# Binder design against a ribonuclease P protein subunit from Candidatus Parvarchaeota

Target sequence: MLIGKEVYIVDLNMKGKVVDETKNTLLLETEKGRKKVIKAGRKIIIYLNGKEIRIRGDELNLRPWEYAIR

Starting minibinder sequence: HKSPALLAFEGFLERIFEDLRKLKRALYSGSMPLEEIKRRAEALREELKAKYRELAEKVKNMPRDRRLMEAFFDFVLGEINETIEDVERKMQ

In silico complex, binder last:
Amino acid sequence: MLIGKEVYIVDLNMKGKVVDETKNTLLLETEKGRKKVIKAGRKIIIYLNGKEIRIRGDELNLRPWEYAIR
Amino acid sequence: HKSPALLAFEGFLERIFEDLRKLKRALYSGSMPLEEIKRRAEALREELKAKYRELAEKVKNMPRDRRLMEAFFDFVLGEINETIEDVERKMQ
């Protein structure tokens, strides 16, 4: 679950805060407005408490506590 | 190989996190009163603490499982607390 987290979508060079999430998509609040991004095939950086967690969008359906302790 | 207690805790966390996801969605969409979101998030926090107390005892002699359970607990607790803080900020 990424709602409320700041993320960077590598291939889109897009940074924003996640304001909604479905199984297949993220809705990001960016400086240019709200953008809907499909998770599949994306390389995503999640910023958690001074850490950068690199994850693929396909893996975001995994248990969050498992990927957060990487 | 995970102990039965660690597996049970992980299953519990799946339910907690699903409930928290719904609350965070409601927070950012404005679909639920802030006081209701806070009350439900606080209830989740208490459920998490109680379940952790119960299952942590069962892995006290299993260092790997104990460390994983503690790390999972700390992460989910932090997410709940962050949600409560966000709600409180919006209530100002």

All structures and binding effects described here were inferred by computation, not observed in experiments.

## Candidate 1: L13Y and K24I

L13Y and K24I, both in the binder's first helix, were together predicted to be deleterious. One replaced a leucine with a larger aromatic residue, and the other traded a positive charge for a branched hydrocarbon. Neither this candidate nor the starting design had a well-defined position on the target, so no contact could explain the difference. The starting design remained the template for further changes.

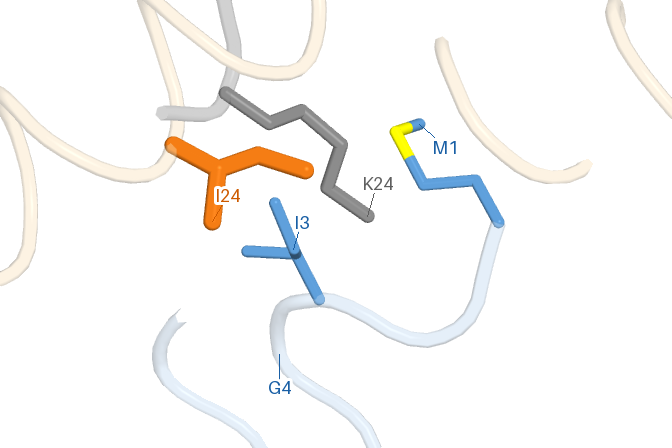
Binder change K24I with target M1, I3 and G4; close-ups show the old side chain in gray, the new one in orange and target residues in blue. The close-ups each come from a single predicted structure, whose polar contacts are dashed; only those that persist from model to model count as bonds in the text.

## Candidate 2: E10R

With E10R, predicted binding was weaker. The change reversed a charge on helix 1, but the binder's placement was uncertain with either residue, so the loss could not be traced to a particular partner. The template kept E10.

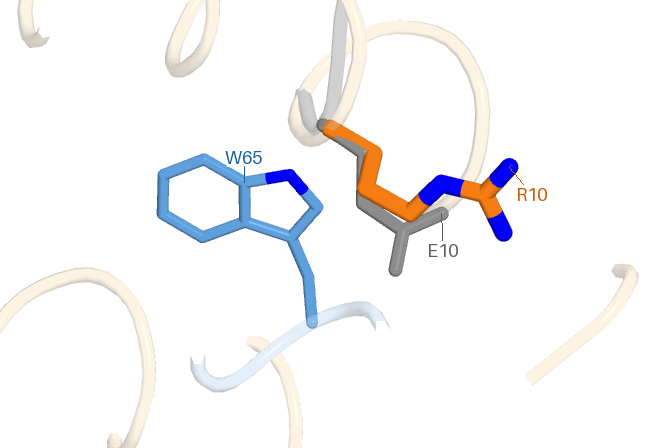
Binder change E10R with target W65, the old binder superimposed on the new pose.

## Candidate 3: F17L and E82V

The pairing of F17L and E82V was predicted to be neutral. It removed an aromatic ring from helix 1 and an acidic group from helix 3. With the docking still unresolved, this said little about what either position needed, and neither change was kept.

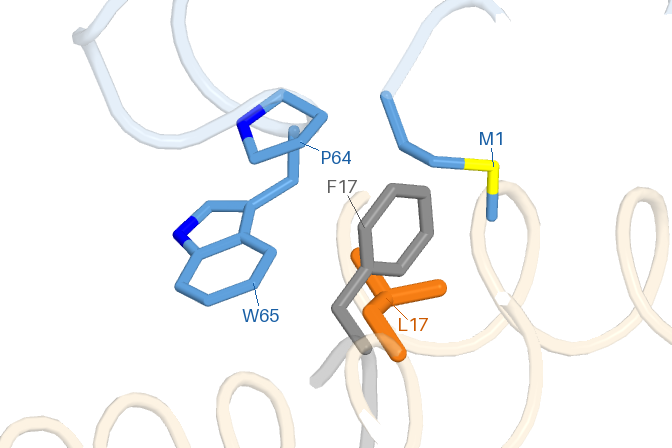
Binder change F17L with target M1, P64 and W65.

## Candidate 4: E10A and F75Y

E10A combined with F75Y left predicted binding about the same. Alanine stripped the carboxylate from position 10 on helix 1, while tyrosine added a hydroxyl to the ring at 75 on helix 3. Again there was no trustworthy interface to interpret, and the template stayed as it was.

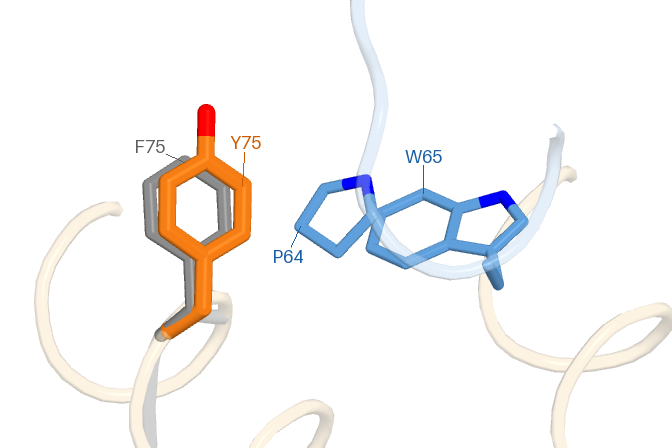
Binder change F75Y with target P64 and W65, the old binder overlaid on the new pose.

## Candidate 5: E14H and F17H

Introducing E14H and F17H made no appreciable difference to predicted binding. The histidines, about a turn apart on helix 1, replaced an acid and a hydrophobic ring without settling the binder into a definite orientation. Both were discarded.

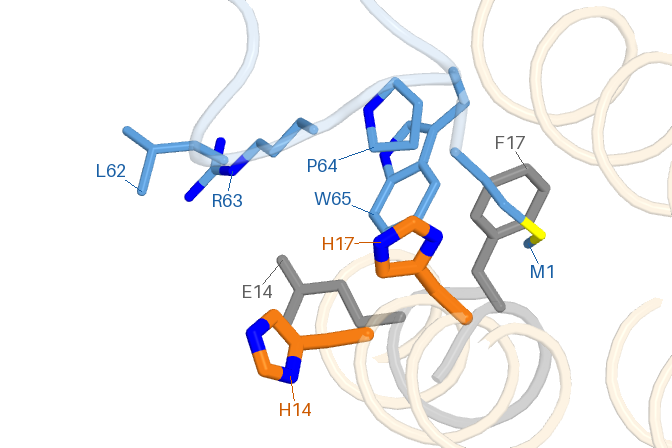
Binder changes F17H and E14H with target M1, L62, R63, P64 and W65.

## Candidate 6: F75I and E82K

Predicted binding was weaker after F75I and E82K. On helix 3, a flat ring became a smaller, branched side chain and a negative charge became positive. The modelled complex was too uncertain to show which mattered, so the starting design continued as the template.

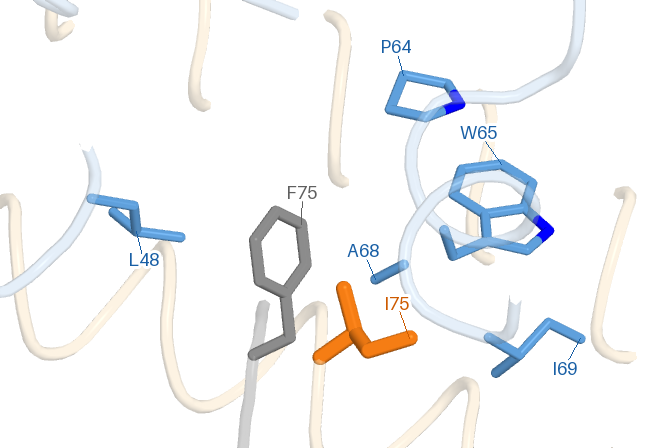
Binder change F75I with target L48, P64, W65, A68 and I69.

## Candidate 7: E14D and F72I

With E14D and F72I, predicted binding was much stronger. Where the template had lacked a reliable binding mode, this candidate had a defined one. On helix 1, D14 formed a salt bridge with target R63. On helix 3, I72 lay against target W65 and I69, a hydrophobic patch on and just beyond a short helix.

Both changes reduced the side chain's size while preserving its broad character. Aspartate may have held its charge at a better distance from the arginine, and isoleucine may have fitted where phenylalanine was too bulky. Because they arrived together, neither could take the credit alone. This candidate became the template.

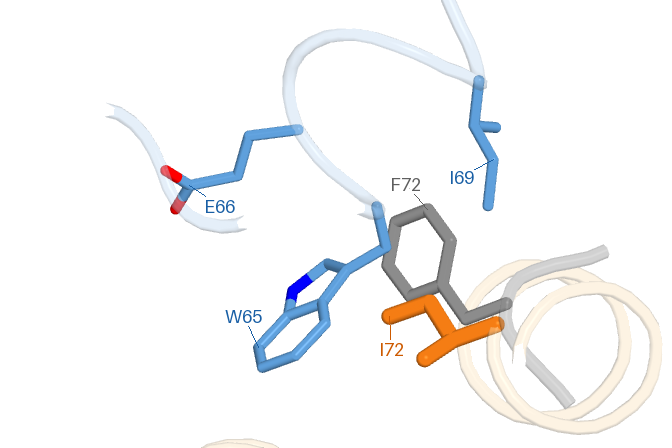
Binder change F72I with target W65, E66 and I69.

## Candidate 8: R21I

R21I was predicted to be deleterious. In the template, this helix 1 arginine rested against target M1, and isoleucine did the same, so the contacts did not account for the result. Arginine's long, flexible chain may simply have suited the site better than a short, branched one. R21 was retained.

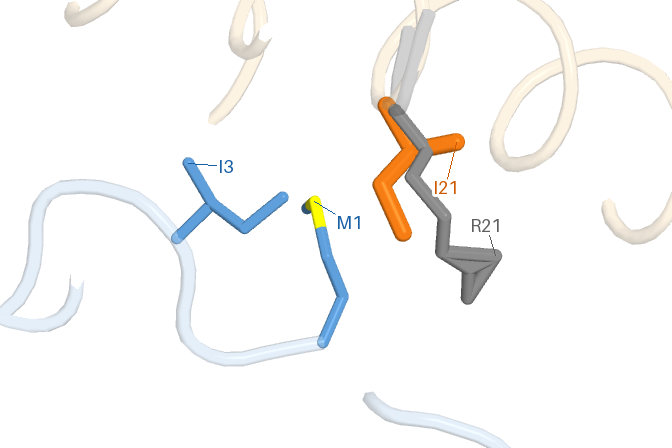
Binder change R21I with target M1 and I3.

## Candidate 9: F17E

Predicted binding became weaker with F17E. The binder's phenylalanine had touched target M1, P64 and W65, spanning the target's N-terminus and its short helix. Glutamate still reached P64 and W65 but lost M1, and it brought a charge among nonpolar groups, which was probably costly. The mild results with leucine and histidine here had come before there was a defined interface to disrupt. The template kept F17.

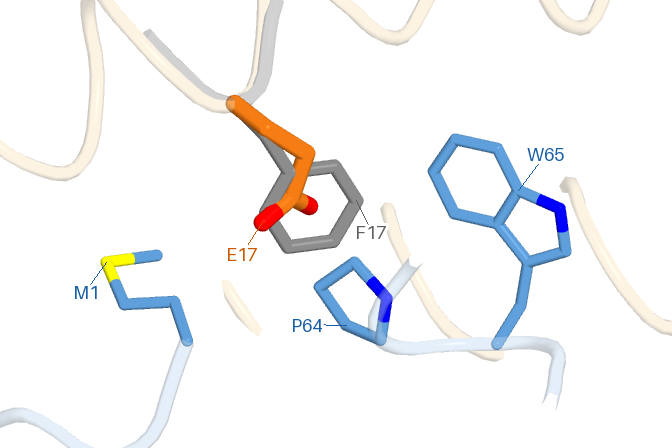
Binder change F17E with target M1, P64 and W65.

## Candidate 10: D14L and K24Y

Together, D14L and K24Y were predicted to be deleterious. L14 leaned against target R63 and W65 but could not reproduce the salt bridge that D14 had made to R63. Farther along helix 1, K24 had contacted target M1 and I3 and hydrogen-bonded to the I3 backbone, while lying close to the like charge of target K5. Tyrosine removed that charge, kept the packing and extended it to target G4, but lost the hydrogen bond.

Binder R21 also gained contact with target I3. The extra packing apparently did not make up for the lost polar interactions, although the two changes could not be separated. Neither was carried forward.

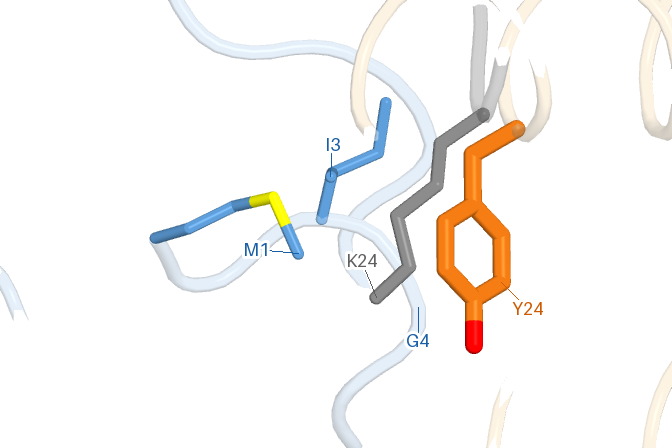
Binder change K24Y with target M1, I3 and G4.

## Candidate 11: K24L and E79Y

K24L with E79Y gave stronger predicted binding. Leucine kept the contact with target I3 and removed the positive charge near target K5, while giving up lysine's backbone hydrogen bond and its contact with M1. On helix 3, E79 had formed a salt bridge with target K5. Y79 instead packed against target M1 and K5 and hydrogen-bonded to the backbone of M1 and I3.

Nearby, binder F75 and E82 came into contact with target L48, and E82 gained a hydrogen bond to the backbone of target N49, while binder R25 lost its packing against target D20. Helix 3 seemed better seated, though relief of repulsion at position 24 could also have contributed. Both changes entered the template.

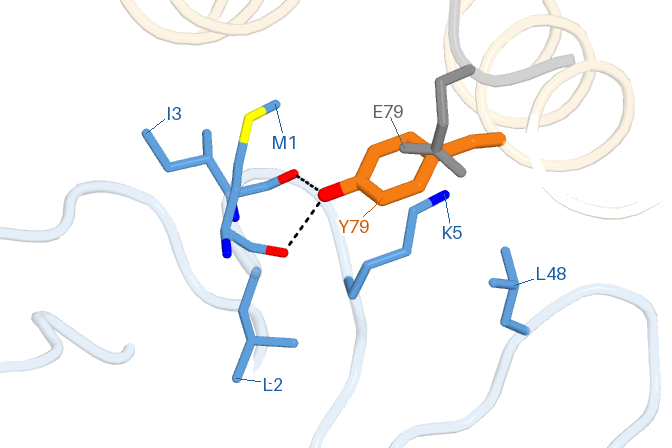
Binder change E79Y with target M1, L2, I3, K5 and L48.

## Candidate 12: I72V and D86P

The changes I72V and D86P weakened predicted binding. V72 touched the same target residues as isoleucine, W65 and I69, with a smaller side chain. P86 lost the salt bridge that D86 had made to target K17 and found no lasting partner. Proline also lacks the backbone NH needed for helical hydrogen bonding, so it may have distorted helix 3.

Other contacts along that helix shifted. Binder A71 lost target I69 as F75 gained it, and Y79 picked up target L48 but lost its hydrogen bond to the I3 backbone. Either change could have been responsible, and the template was left alone.

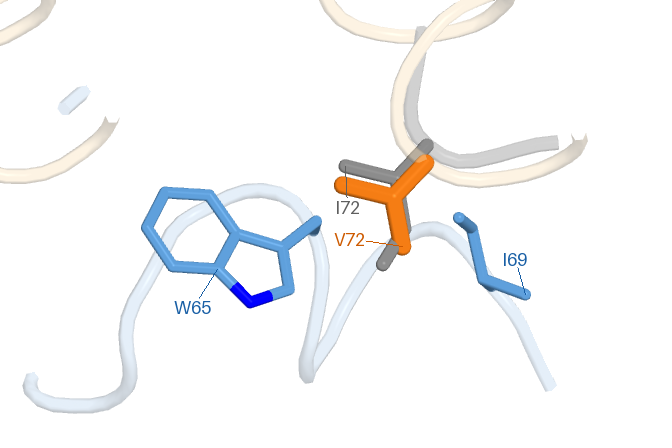
Binder change I72V with target W65 and I69.

## Candidate 13: L24F and E82S

L24F and E82S were jointly predicted to be deleterious. E82 had made a salt bridge with target K5, packed against L48 and hydrogen-bonded to the N49 backbone. The short, uncharged serine managed only a hydrogen bond to K5. F24 kept leucine's contact with target I3 and added G4, but elsewhere on helix 1, binder L20 lost target M1 and binder Y28 lost target K17.

The larger ring may have displaced its neighbors, or the loss of the charge pair may have dominated. L24 and E82 stayed in the template.

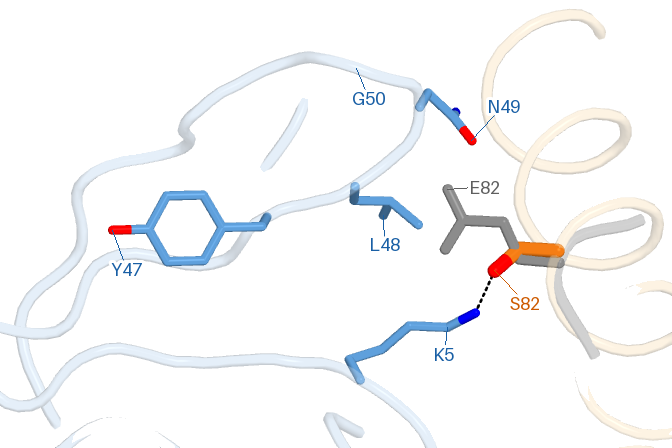
Binder change E82S with target K5, Y47, L48, N49 and G50.

## Candidate 14: Y79R

Y79R was predicted to be beneficial. Arginine preserved tyrosine's hydrogen bonds to the backbone of target M1 and I3 and its packing against K5. It no longer packed against M1, however, and it placed a positive charge near K5. Binder E82 also lost its contacts with target L48 and N49, and binder D86 lost its salt bridge to target K17.

The contacts alone therefore did not explain the gain. One possibility was that the guanidinium group, a versatile hydrogen-bond donor, engaged the target's backbone carbonyls better than a hydroxyl could, while E82 offset the nearby charge. R79 was adopted into the template.

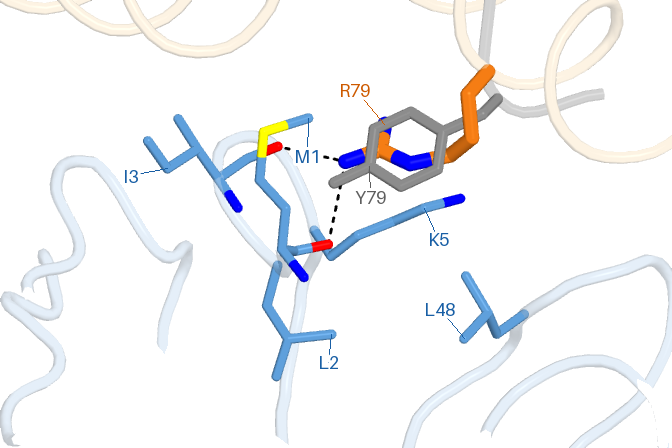
Binder change Y79R with target M1, L2, I3, K5 and L48.

## Candidate 15: F17E

When F17E was made in the updated template, predicted binding was much weaker. Of phenylalanine's partners on the target, glutamate kept only P64, losing W65 as well as M1. New contacts from binder L24 to target M1 and from binder V76 to target W65 did not compensate. As in candidate 9, this site appeared to need a broad nonpolar side chain, and F17 was retained.

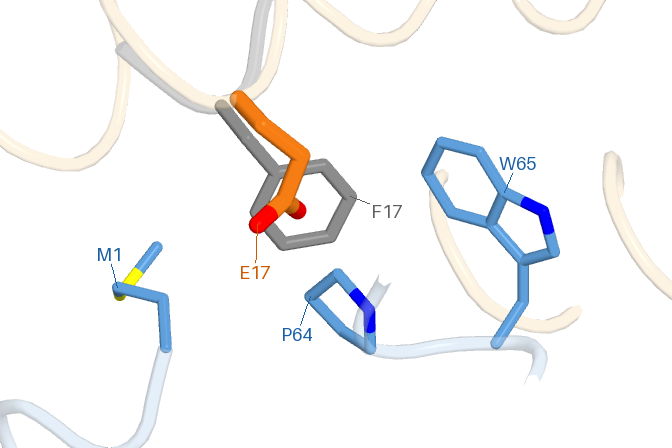
Binder change F17E with target M1, P64 and W65.

## Candidate 16: E10A

E10A was predicted to be strongly deleterious. In the template, E10 formed a salt bridge with target R63 and both hydrogen-bonded to and packed against target W65, despite the like charge of target E66 nearby. Alanine could supply neither polar interaction, and the binder's placement became uncertain again.

The glutamate thus seemed to anchor helix 1, which was consistent with the weaker prediction for E10R. Alanine had appeared harmless alongside F75Y in candidate 4, but that template had no defined binding mode to lose. The change was not kept.

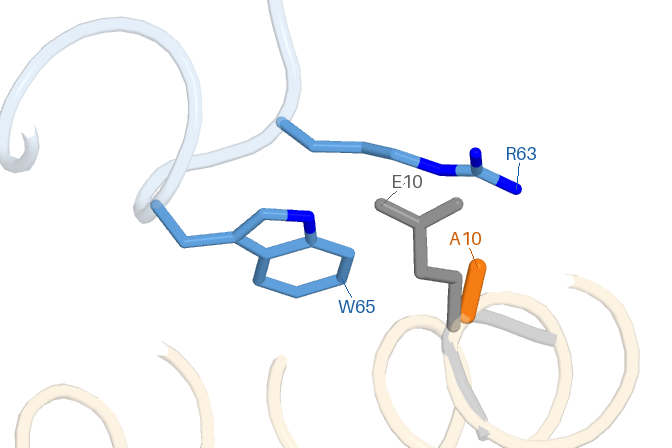
Binder change E10A with target R63 and W65, the variant superimposed on the earlier design's pose.

## The resulting design

Candidate 14 was the best design overall, carrying E14D, K24L, F72I and E79R relative to the start. Its predicted binding was much stronger than that of the starting design, and its interface was modelled with confidence.

Final sequence: HKSPALLAFEGFLDRIFEDLRKLLRALYSGSMPLEEIKRRAEALREELKAKYRELAEKVKNMPRDRRLMEAIFDFVLGRINETIEDVERKMQ

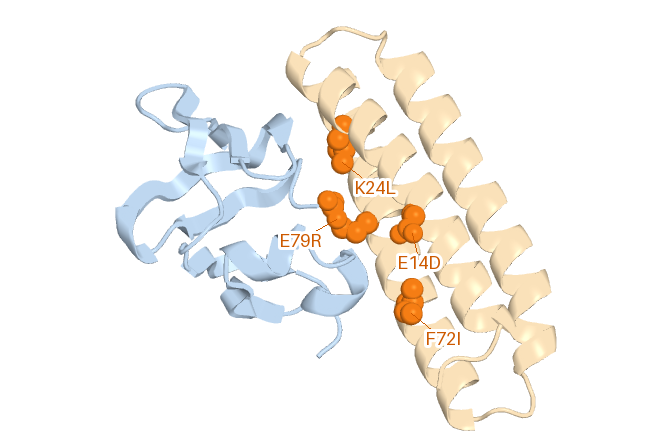
The whole final complex, with the target in pale blue, the binder in pale orange and the side chains that differ from the start as orange spheres.

## What the predictions favored

The predictions favored acidic binder residues facing target R63. E10, which also engaged target W65, had the most direct support, while the evidence for D14 came from paired changes. Beside these, target M1, P64, W65 and I69 called for nonpolar cover: an aromatic ring at binder position 17 and a medium-sized aliphatic residue at 72. Binder L13, A71 and F75 extended this surface, with F75 reaching target L48, though their individual contributions were not isolated.

At the target's N-terminus, the preferred arrangement had a long hydrogen-bond donor at binder position 79 reaching the backbone of M1 and I3, with arginine ahead of tyrosine. Around it, binder R21 lay against target M1, L24 against I3, and E82 paired with K5. Binder R25 added a salt bridge to target D20 and Y28 covered the adjoining strands, but neither was varied.

The clearest things to avoid were removing the acid at binder position 10 and introducing one at 17, with isoleucine at 21 also disfavored. Leucine at 14, aromatic rings at 24, valine at 72, serine or lysine at 82 and proline at 86 warranted more tentative caution, since each appeared only alongside another change.